The target is MutT, annotated as a DNA mismatch repair protein, from Bacillaceae: MFKYNVCFLKSNNKILMLNREKVPIMGVWNGVGGKNEVGETADEGAIREVFEETGFKVNQYYSKGVITWDTSDRKKDGLYVYLFEVDATLGSESMKKTREGILDWKHIDWIMNPHNLGIAEMVKQYLPVLLEKTGEYSFEYKHDILTLIE

The starting design is a 92-residue minibinder: GYDPKKVLDELEGELDDFPEEARRAMKMHLIGLREVKEHPDEFSSYDLFLISSQIHLTNNHLQKYSKDEEIKEKGRIFYEKQMRVLEELKKQ

A model of the two together, with the target as the first chain:
Amino acid sequence: MFKYNVCFLKSNNKILMLNREKVPIMGVWNGVGGKNEVGETADEGAIREVFEETGFKVNQYYSKGVITWDTSDRKKDGLYVYLFEVDATLGSESMKKTREGILDWKHIDWIMNPHNLGIAEMVKQYLPVLLEKTGEYSFEYKHDILTLIE
Amino acid sequence: GYDPKKVLDELEGELDDFPEEARRAMKMHLIGLREVKEHPDEFSSYDLFLISSQIHLTNNHLQKYSKDEEIKEKGRIFYEKQMRVLEELKKQ
Repeated sequence: MFKYNVCFLKSNNKILMLNREKVPIMGVWNGVGGKNEVGETADEGAIREVFEETGFKVNQYYSKGVITWDTSDRKKDGLYVYLFEVDATLGSESMKKTREGILDWKHIDWIMNPHNLGIAEMVKQYLPVLLEKTGEYSFEYKHDILTLIE
Repeated sequence: GYDPKKVLDELEGELDDFPEEARRAMKMHLIGLREVKEHPDEFSSYDLFLISSQIHLTNNHLQKYSKDEEIKEKGRIFYEKQMRVLEELKKQ
């Protein structure tokens, strides 16, 4: 249904974040992820993107959200967002340059700091829910507010 | 007609009016918008949504935390101009 996924890998109190070197990058930290491929489920696309971008092999999400918003032509667009728990000791060291950009483990407190302007607005709204609530649920994004709708 | 480059140049000239943390973010947003203008086929609709999200975040921060009403008003205008540029670039 929707084309894109964003995936957050959590280890203890840190989230693996990606600052993409491709434009329009520039100081925006987000999860890893990308475009789902033809024939994939959303989960399969997320798992594949995590492996391709980070090398972590995951198979079960901790939480999954589907975020939707209205477009100007009265259609909906959307994004799949995932949280996976991983063991950071099984992966790459902190701050790693990749083809996609810079990967770095960021403390959740740093990510959620209200004066941190390098994190996408929607991430600050939905990431706390992904951290707290297991399973699968939906959000609606309207008027700069993200609302959990189950 | 509407000239995104001229607007971006004007906005860059206004950066010094803003507090340090907002100024850095605003400068990066202007760089991003120039790259979208220069290389439109290299950006997905999700990439453009990310830029929009960052522009919203910075304006929301200025409106919530700035103690200077003149800065807040300038920030709102800056924000509206950036969003107009982004919408025009989506048409390319």

The site on MutT includes a hydrophobic loop from Val23 to Met26, strands bearing Tyr4, Trp69, Leu79 and Tyr141, and a stretch from Pro114 to Lys124 that passes from loop into helix. The binder lays its third helix across this surface, with support from the second helix and the loop between them.

All structures and outcomes here are computed, so they are plausible predictions that no measurement has tested. Each mutant is compared with its parent, the best design so far.

## Mutant 1: His61Met

The His61Met mutant is predicted to bind worse than the parent. Binder His61, on the third helix, hydrogen-bonds to target His115 and lies against target Leu117. Methionine cannot make an equivalent bond, which may be the cost, although the mutant's placement is too uncertain to inspect. His61 stays.

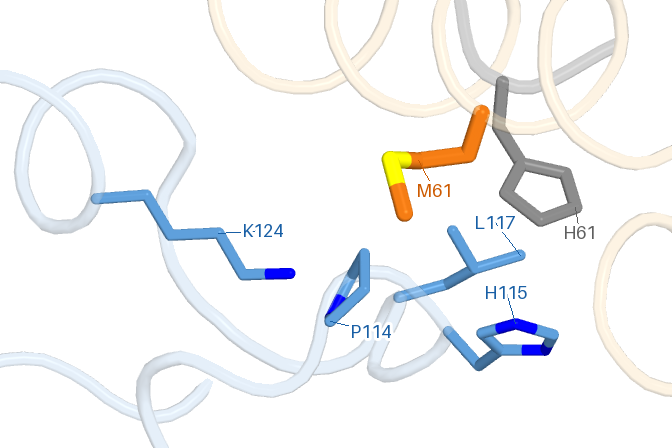
His61Met, with the old side chain gray, the new one orange, and target Pro114, His115, Leu117 and Lys124 blue. Each close-up shows one of several predicted models, with close polar atoms joined by dashes; the discussion ignores those that don't recur across predictions.

## Mutant 2: Glu21Pro

The predicted consequence of Glu21Pro is much stronger binding. On the binder's second helix, glutamate only grazes target Leu117, whereas proline rests against it. Binder Leu57 also gains target Lys124, while binder Gln54 loses target Val28. A nonpolar ring suits a leucine neighbour, but these small shifts hardly explain so large a gain. This becomes the parent.

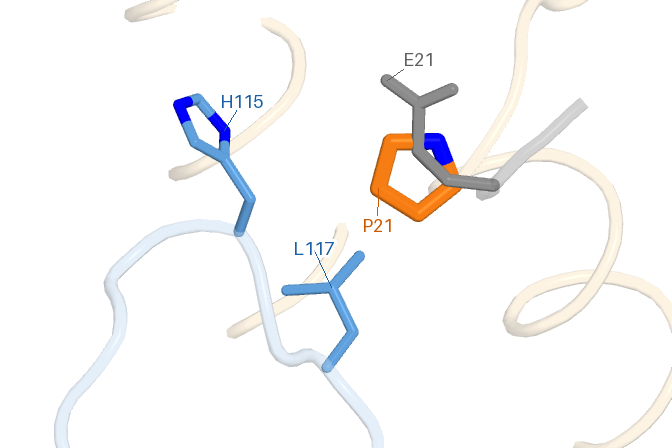
Glu21Pro beside target His115 and Leu117.

## Mutant 3: Phe43Val/Ser53Gly

With Phe43Val/Ser53Gly, binding is expected to strengthen. In the binder's loop, valine keeps phenylalanine's contact with target Pro24 but loses Val23. On the third helix, glycine gives up most of serine's contact with target Glu121.

Meanwhile binder Val36 reaches target Pro24, and binder Gln54 regains target Val28 and hydrogen-bonds to the backbone of target Leu117. Smaller residues may let the binder settle better, though neither substitution can be credited alone. Both carry forward.

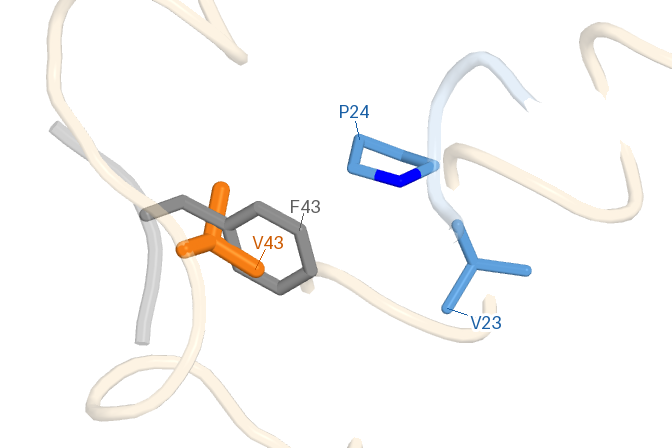
Phe43Val beside target Val23 and Pro24.

## Mutant 4: His56Arg

The His56Arg mutant is modelled as about as good a binder as the parent. The histidine, on the third helix, already touches target Asp144. Arginine adds a salt bridge there and a hydrogen bond to target Tyr141, perhaps offset by the cost of ordering and desolvating a long charged side chain. The parent stays.

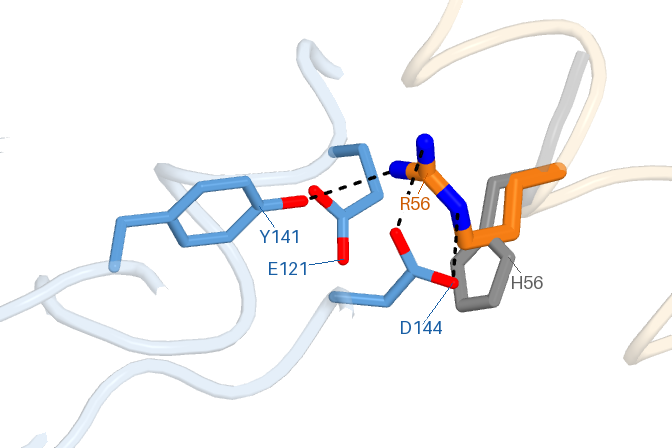
His56Arg with target Glu121, Tyr141 and Asp144.

## Mutant 5: Phe49Val/His56Asn

The computed effect of Phe49Val/His56Asn is stronger binding. At position 49 on the third helix, valine retains the target aromatics Trp69 and Tyr141 while losing Met122. Asparagine, like histidine, lies against target Asp144.

Binder Ser45 gains a hydrogen bond to target Asp77, but binder Val36 leaves target Pro24 and binder Gln54 loses its bond to target Leu117. Reduced bulk may again improve the fit, though the two contributions cannot be separated. This is the new parent.

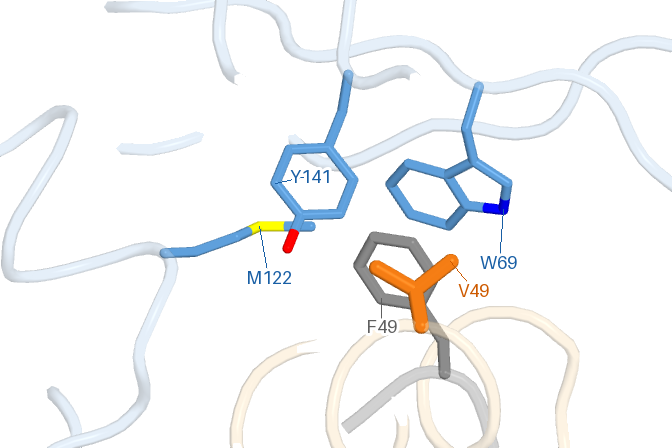
Phe49Val with target Trp69, Met122 and Tyr141.

## Mutant 6: Ser45Glu/Leu57Met

When Ser45Glu/Leu57Met is applied, predicted binding is about unchanged. At the start of the third helix, serine's hydrogen bonds to target Trp69 and Asp77 give way to a glutamate contact with target Thr71. Methionine keeps leucine's target partners, Leu117, Glu121 and Lys124, and binder Met28 loses target Met26. The serine's bonds look dispensable here, and the parent stays.

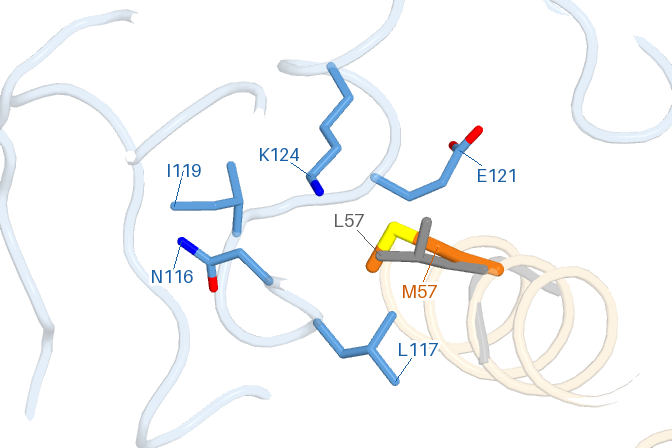
Leu57Met near target Leu117, Glu121 and Lys124.

## Mutant 7: Asn56Tyr

The Asn56Tyr mutant is predicted to match the parent. Tyrosine extends beyond target Asp144 to Glu121 and Ile145. Target Leu117 also gains a contact with binder Thr58 and a backbone hydrogen bond with binder Gln54. The wider footprint brings no evident benefit, so Asn56 remains.

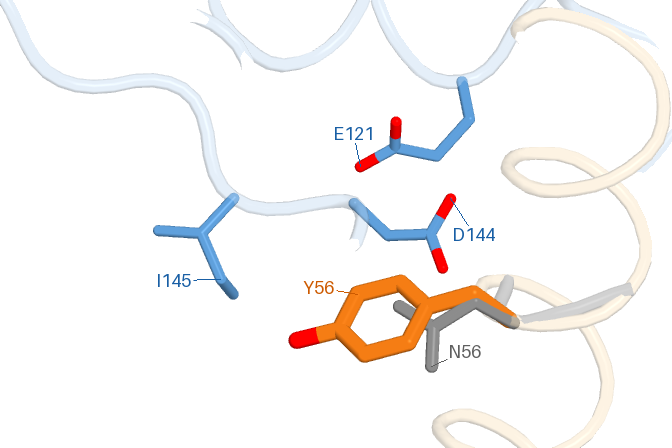
Asn56Tyr with target Glu121, Asp144 and Ile145.

## Mutant 8: Gly53Arg/Tyr65Trp

The modelled consequence of Gly53Arg/Tyr65Trp is weaker binding. In the parent, the Gly53 backbone hydrogen-bonds to target Asp144. Arginine instead bonds to that residue's backbone, forms a salt bridge with target Glu121 and touches target Tyr141. Farther along the helix, tryptophan keeps tyrosine's contacts with target Pro114 and His115.

Binder Ser45 and Ser52 lose their hydrogen bonds to target Asp77 and Asp144, respectively, and binder Gln54 loses target Val28. Arginine may be wedging the helix away, but tryptophan could share the blame. Neither is kept.

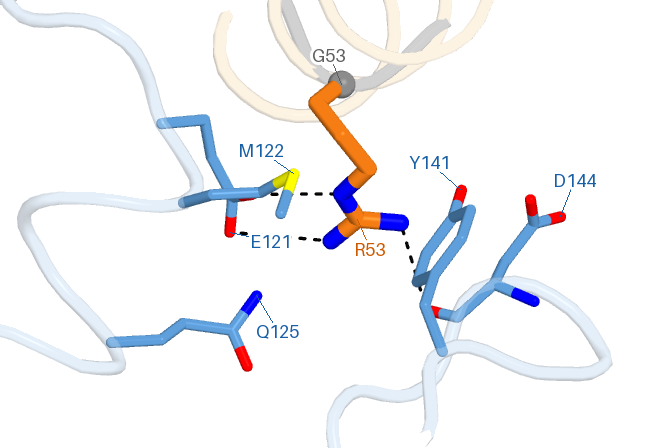
Gly53Arg near target Glu121, Tyr141 and Asp144.

## Mutant 9: Ser52Arg

With Ser52Arg, binding is expected to hold steady. On the third helix, serine's hydrogen bond to target Asp144 becomes a salt bridge. Binder Asn56 gains a hydrogen bond to the same aspartate, and binder Gln54 one to the backbone of target Leu117. Either polar partner seems to satisfy the carboxylate, and Ser52 stays.

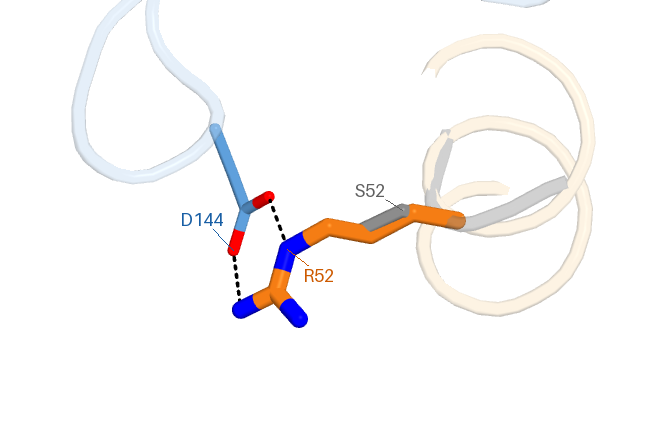
Ser52Arg beside target Asp144.

## Mutant 10: Gln54Asp

The Gln54Asp mutant is computed to bind about as well as the parent. From the middle of the third helix, glutamine touches target Val28 and Ala120 and hydrogen-bonds to the target backbone at Ile119 and Glu121. The shorter aspartate keeps only the Glu121 bond, while binder Thr58 picks up target Leu117. The contacts do not readily explain this tolerance. Gln54 is retained.

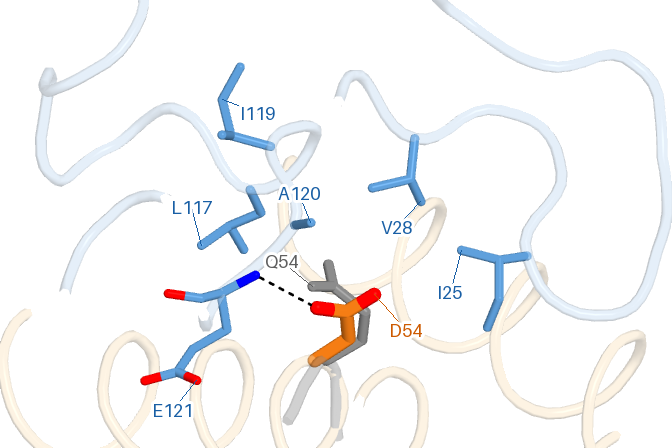
Gln54Asp near target Val28, Ile119, Ala120 and Glu121.

## Mutant 11: Ala25Val/Leu57Met

The predicted result of Ala25Val/Leu57Met is preserved binding. On the second helix, valine meets target Leu117 as alanine does, though binder Pro21 loses touch with it. Methionine again covers target Leu117, Glu121 and Lys124. These look like equivalent hydrophobic exchanges, and neither carries forward.

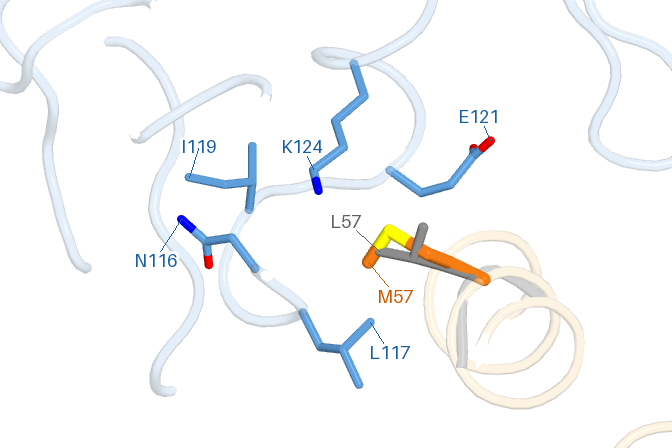
Leu57Met among target Leu117, Ile119, Glu121 and Lys124.

## Mutant 12: Glu35Tyr/Thr58Val

When Glu35Tyr/Thr58Val is introduced, modelled binding stays much the same. Tyrosine, on the second helix, lies against target Val23 and Pro24 just as glutamate does. On the third helix, valine only brushes target Leu117, like threonine, and binder Ala25 loses that leucine. The added hydrophobicity finds no new partner, and the parent stands.

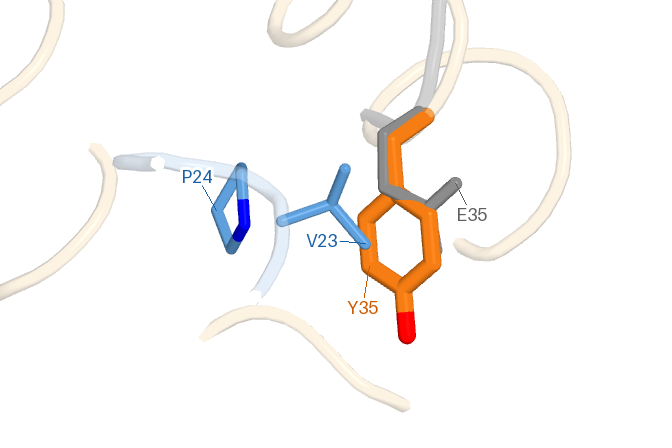
Glu35Tyr beside target Val23 and Pro24.

## Mutant 13: Glu35Phe

The Glu35Phe mutant is predicted to be on a par with the parent. Phenylalanine keeps target Val23 and Pro24, and binder Gln54 adds a bond to the backbone of target Leu117. This edge of the site seems to accept glutamate's methylenes as readily as a ring. Glu35 stays.

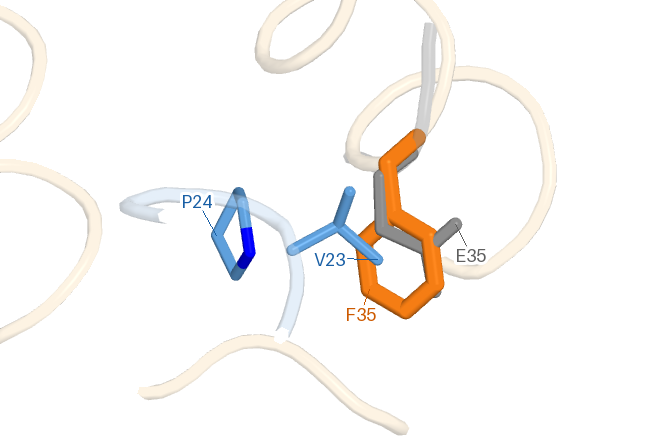
Glu35Phe beside target Val23 and Pro24.

## Mutant 14: Pro21Glu/Ala25Val

The computed consequence of Pro21Glu/Ala25Val is preserved binding. Glutamate gives up proline's contact with target Leu117 and just skims target His115, while valine maintains alanine's contact with the leucine. Given proline's earlier effect, either valine compensates or proline now matters less. The parent is unchanged.

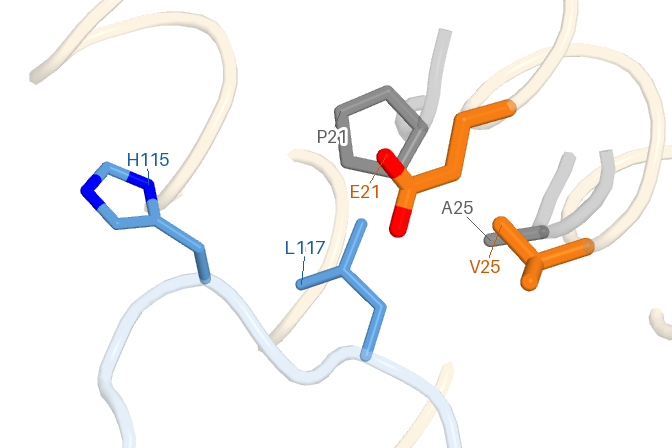
Pro21Glu/Ala25Val with target His115 and Leu117.

## Mutant 15: Leu57Gly

With Leu57Gly, binding is expected to remain about the same. Removing the side chain loses target Lys124 and leaves only glancing contact with target Leu117 and Glu121, although binder Gln54 now leans on Glu121. That scarcely explains why losing a leucine, and accepting a poor helix former, costs so little. Leu57 remains.

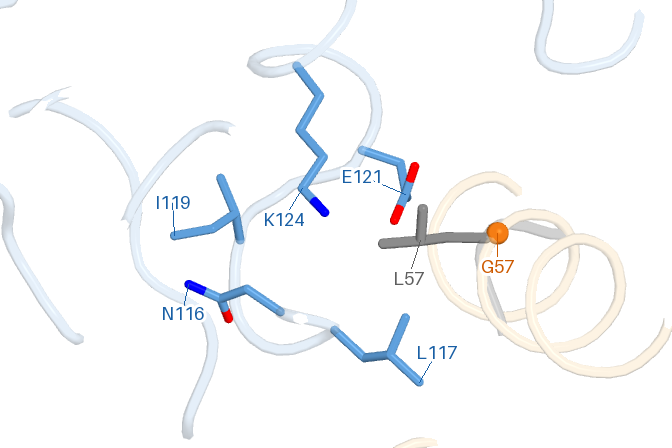
Leu57Gly near target Leu117, Glu121 and Lys124.

## Mutant 16: Pro21Glu

The Pro21Glu mutant is modelled as binding about as well as the parent. Proline's contact with target Leu117 dwindles to a graze, and binder Ala25 loses the leucine too. Glutamate therefore needs no help from a valine at 25, and proline's advantage appears to depend on the surrounding sequence. Pro21 stays.

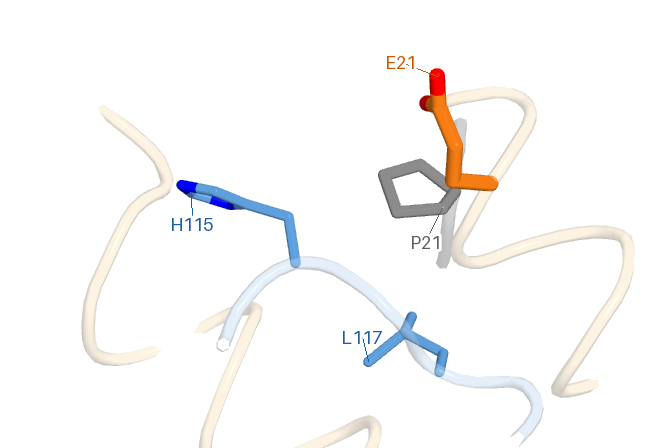
Pro21Glu beside target His115 and Leu117.

## Mutant 17: Glu35Arg/Asn56Thr

The predicted effect of Glu35Arg/Asn56Thr is essentially unchanged binding. Arginine keeps target Val23 and Pro24 despite the reversed charge, as one might expect of uncharged partners. Threonine adds a hydrogen bond to the existing contact with target Asp144, and binder Gln54 and Thr58 again engage target Leu117. Both positions look permissive, and neither substitution is kept.

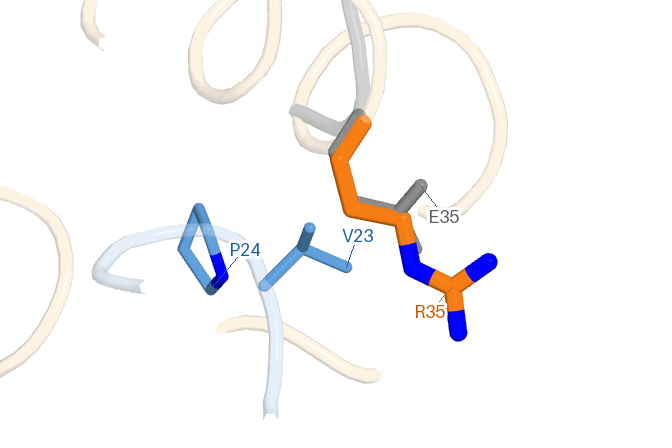
Glu35Arg beside target Val23 and Pro24.

## Mutant 18: Ser45Val/Gly53Arg

When Ser45Val/Gly53Arg is applied, binding is expected to weaken. Valine forfeits serine's hydrogen bonds to target Trp69 and Asp77 and finds no lasting partner. Arginine replaces glycine's backbone bond with salt bridges to target Glu121 and Asp144 and a hydrogen bond to target Tyr141.

Binder Val36 and Thr58 gain contacts, but binder Tyr46 loses its hydrogen bond to target Asn30, and binder Val49 and Ile51 part from target Tyr141 and Ile25, respectively. Both Arg53 mutants thus shed contacts along the helix, which suggests crowding, although arginine is never tested alone. The parent stays.

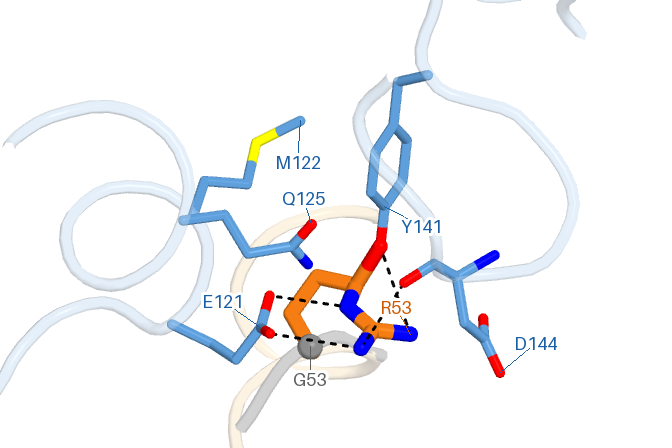
Gly53Arg among target Glu121, Met122, Tyr141 and Asp144.

## The best design

The best of the series is mutant 5: GYDPKKVLDELEGELDDFPEPARRAMKMHLIGLREVKEHPDEVSSYDLVLISGQINLTNNHLQKYSKDEEIKEKGRIFYEKQMRVLEELKKQ

It carries Glu21Pro/Phe43Val/Phe49Val/Ser53Gly/His56Asn and is predicted to bind far better than the start, with a confidently modelled interface.

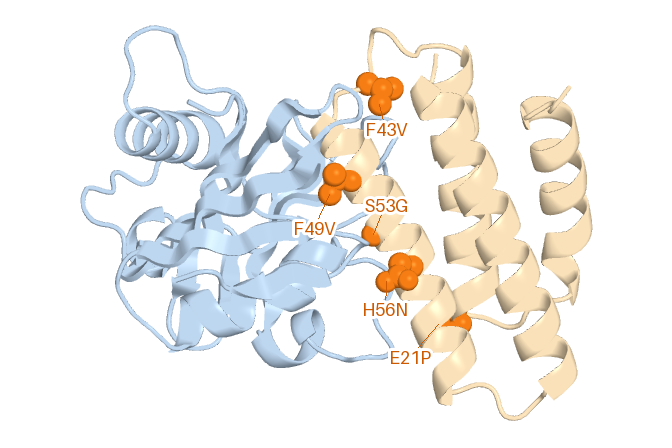
The final complex, with the target pale blue, the binder pale orange and side chains that differ from the start as orange spheres.

## What MutT wants from a binder

The predictions favor a third helix with compact residues facing target Trp69, Glu121, Tyr141 and Asp144. Valine at binder 49 and glycine at 53 fit this picture, as does valine at loop position 43, though each arrives in a pair. Along the same helix, Tyr46 hydrogen-bonds to target Asn30, hydrophobic Leu50 and Ile51 cover target Ile25, and aromatic Tyr65 meets target Pro114 and His115. The clearest single preference is for histidine at binder 61, probably for its bond to target His115.

Proline at binder 21 is worth keeping beside target Leu117, although its predicted benefit depends on context. Polar residues at binder 52 and 56 suit target Asp144, with wide latitude in size, and binder positions 35, 54 and 57 tolerate the substitutions tried. The predictions argue against methionine at 61 and, less directly, arginine at 53. Extra salt bridges to the target's acidic residues bring no predicted gain in this series, and keeping the whole helix seated appears to matter more.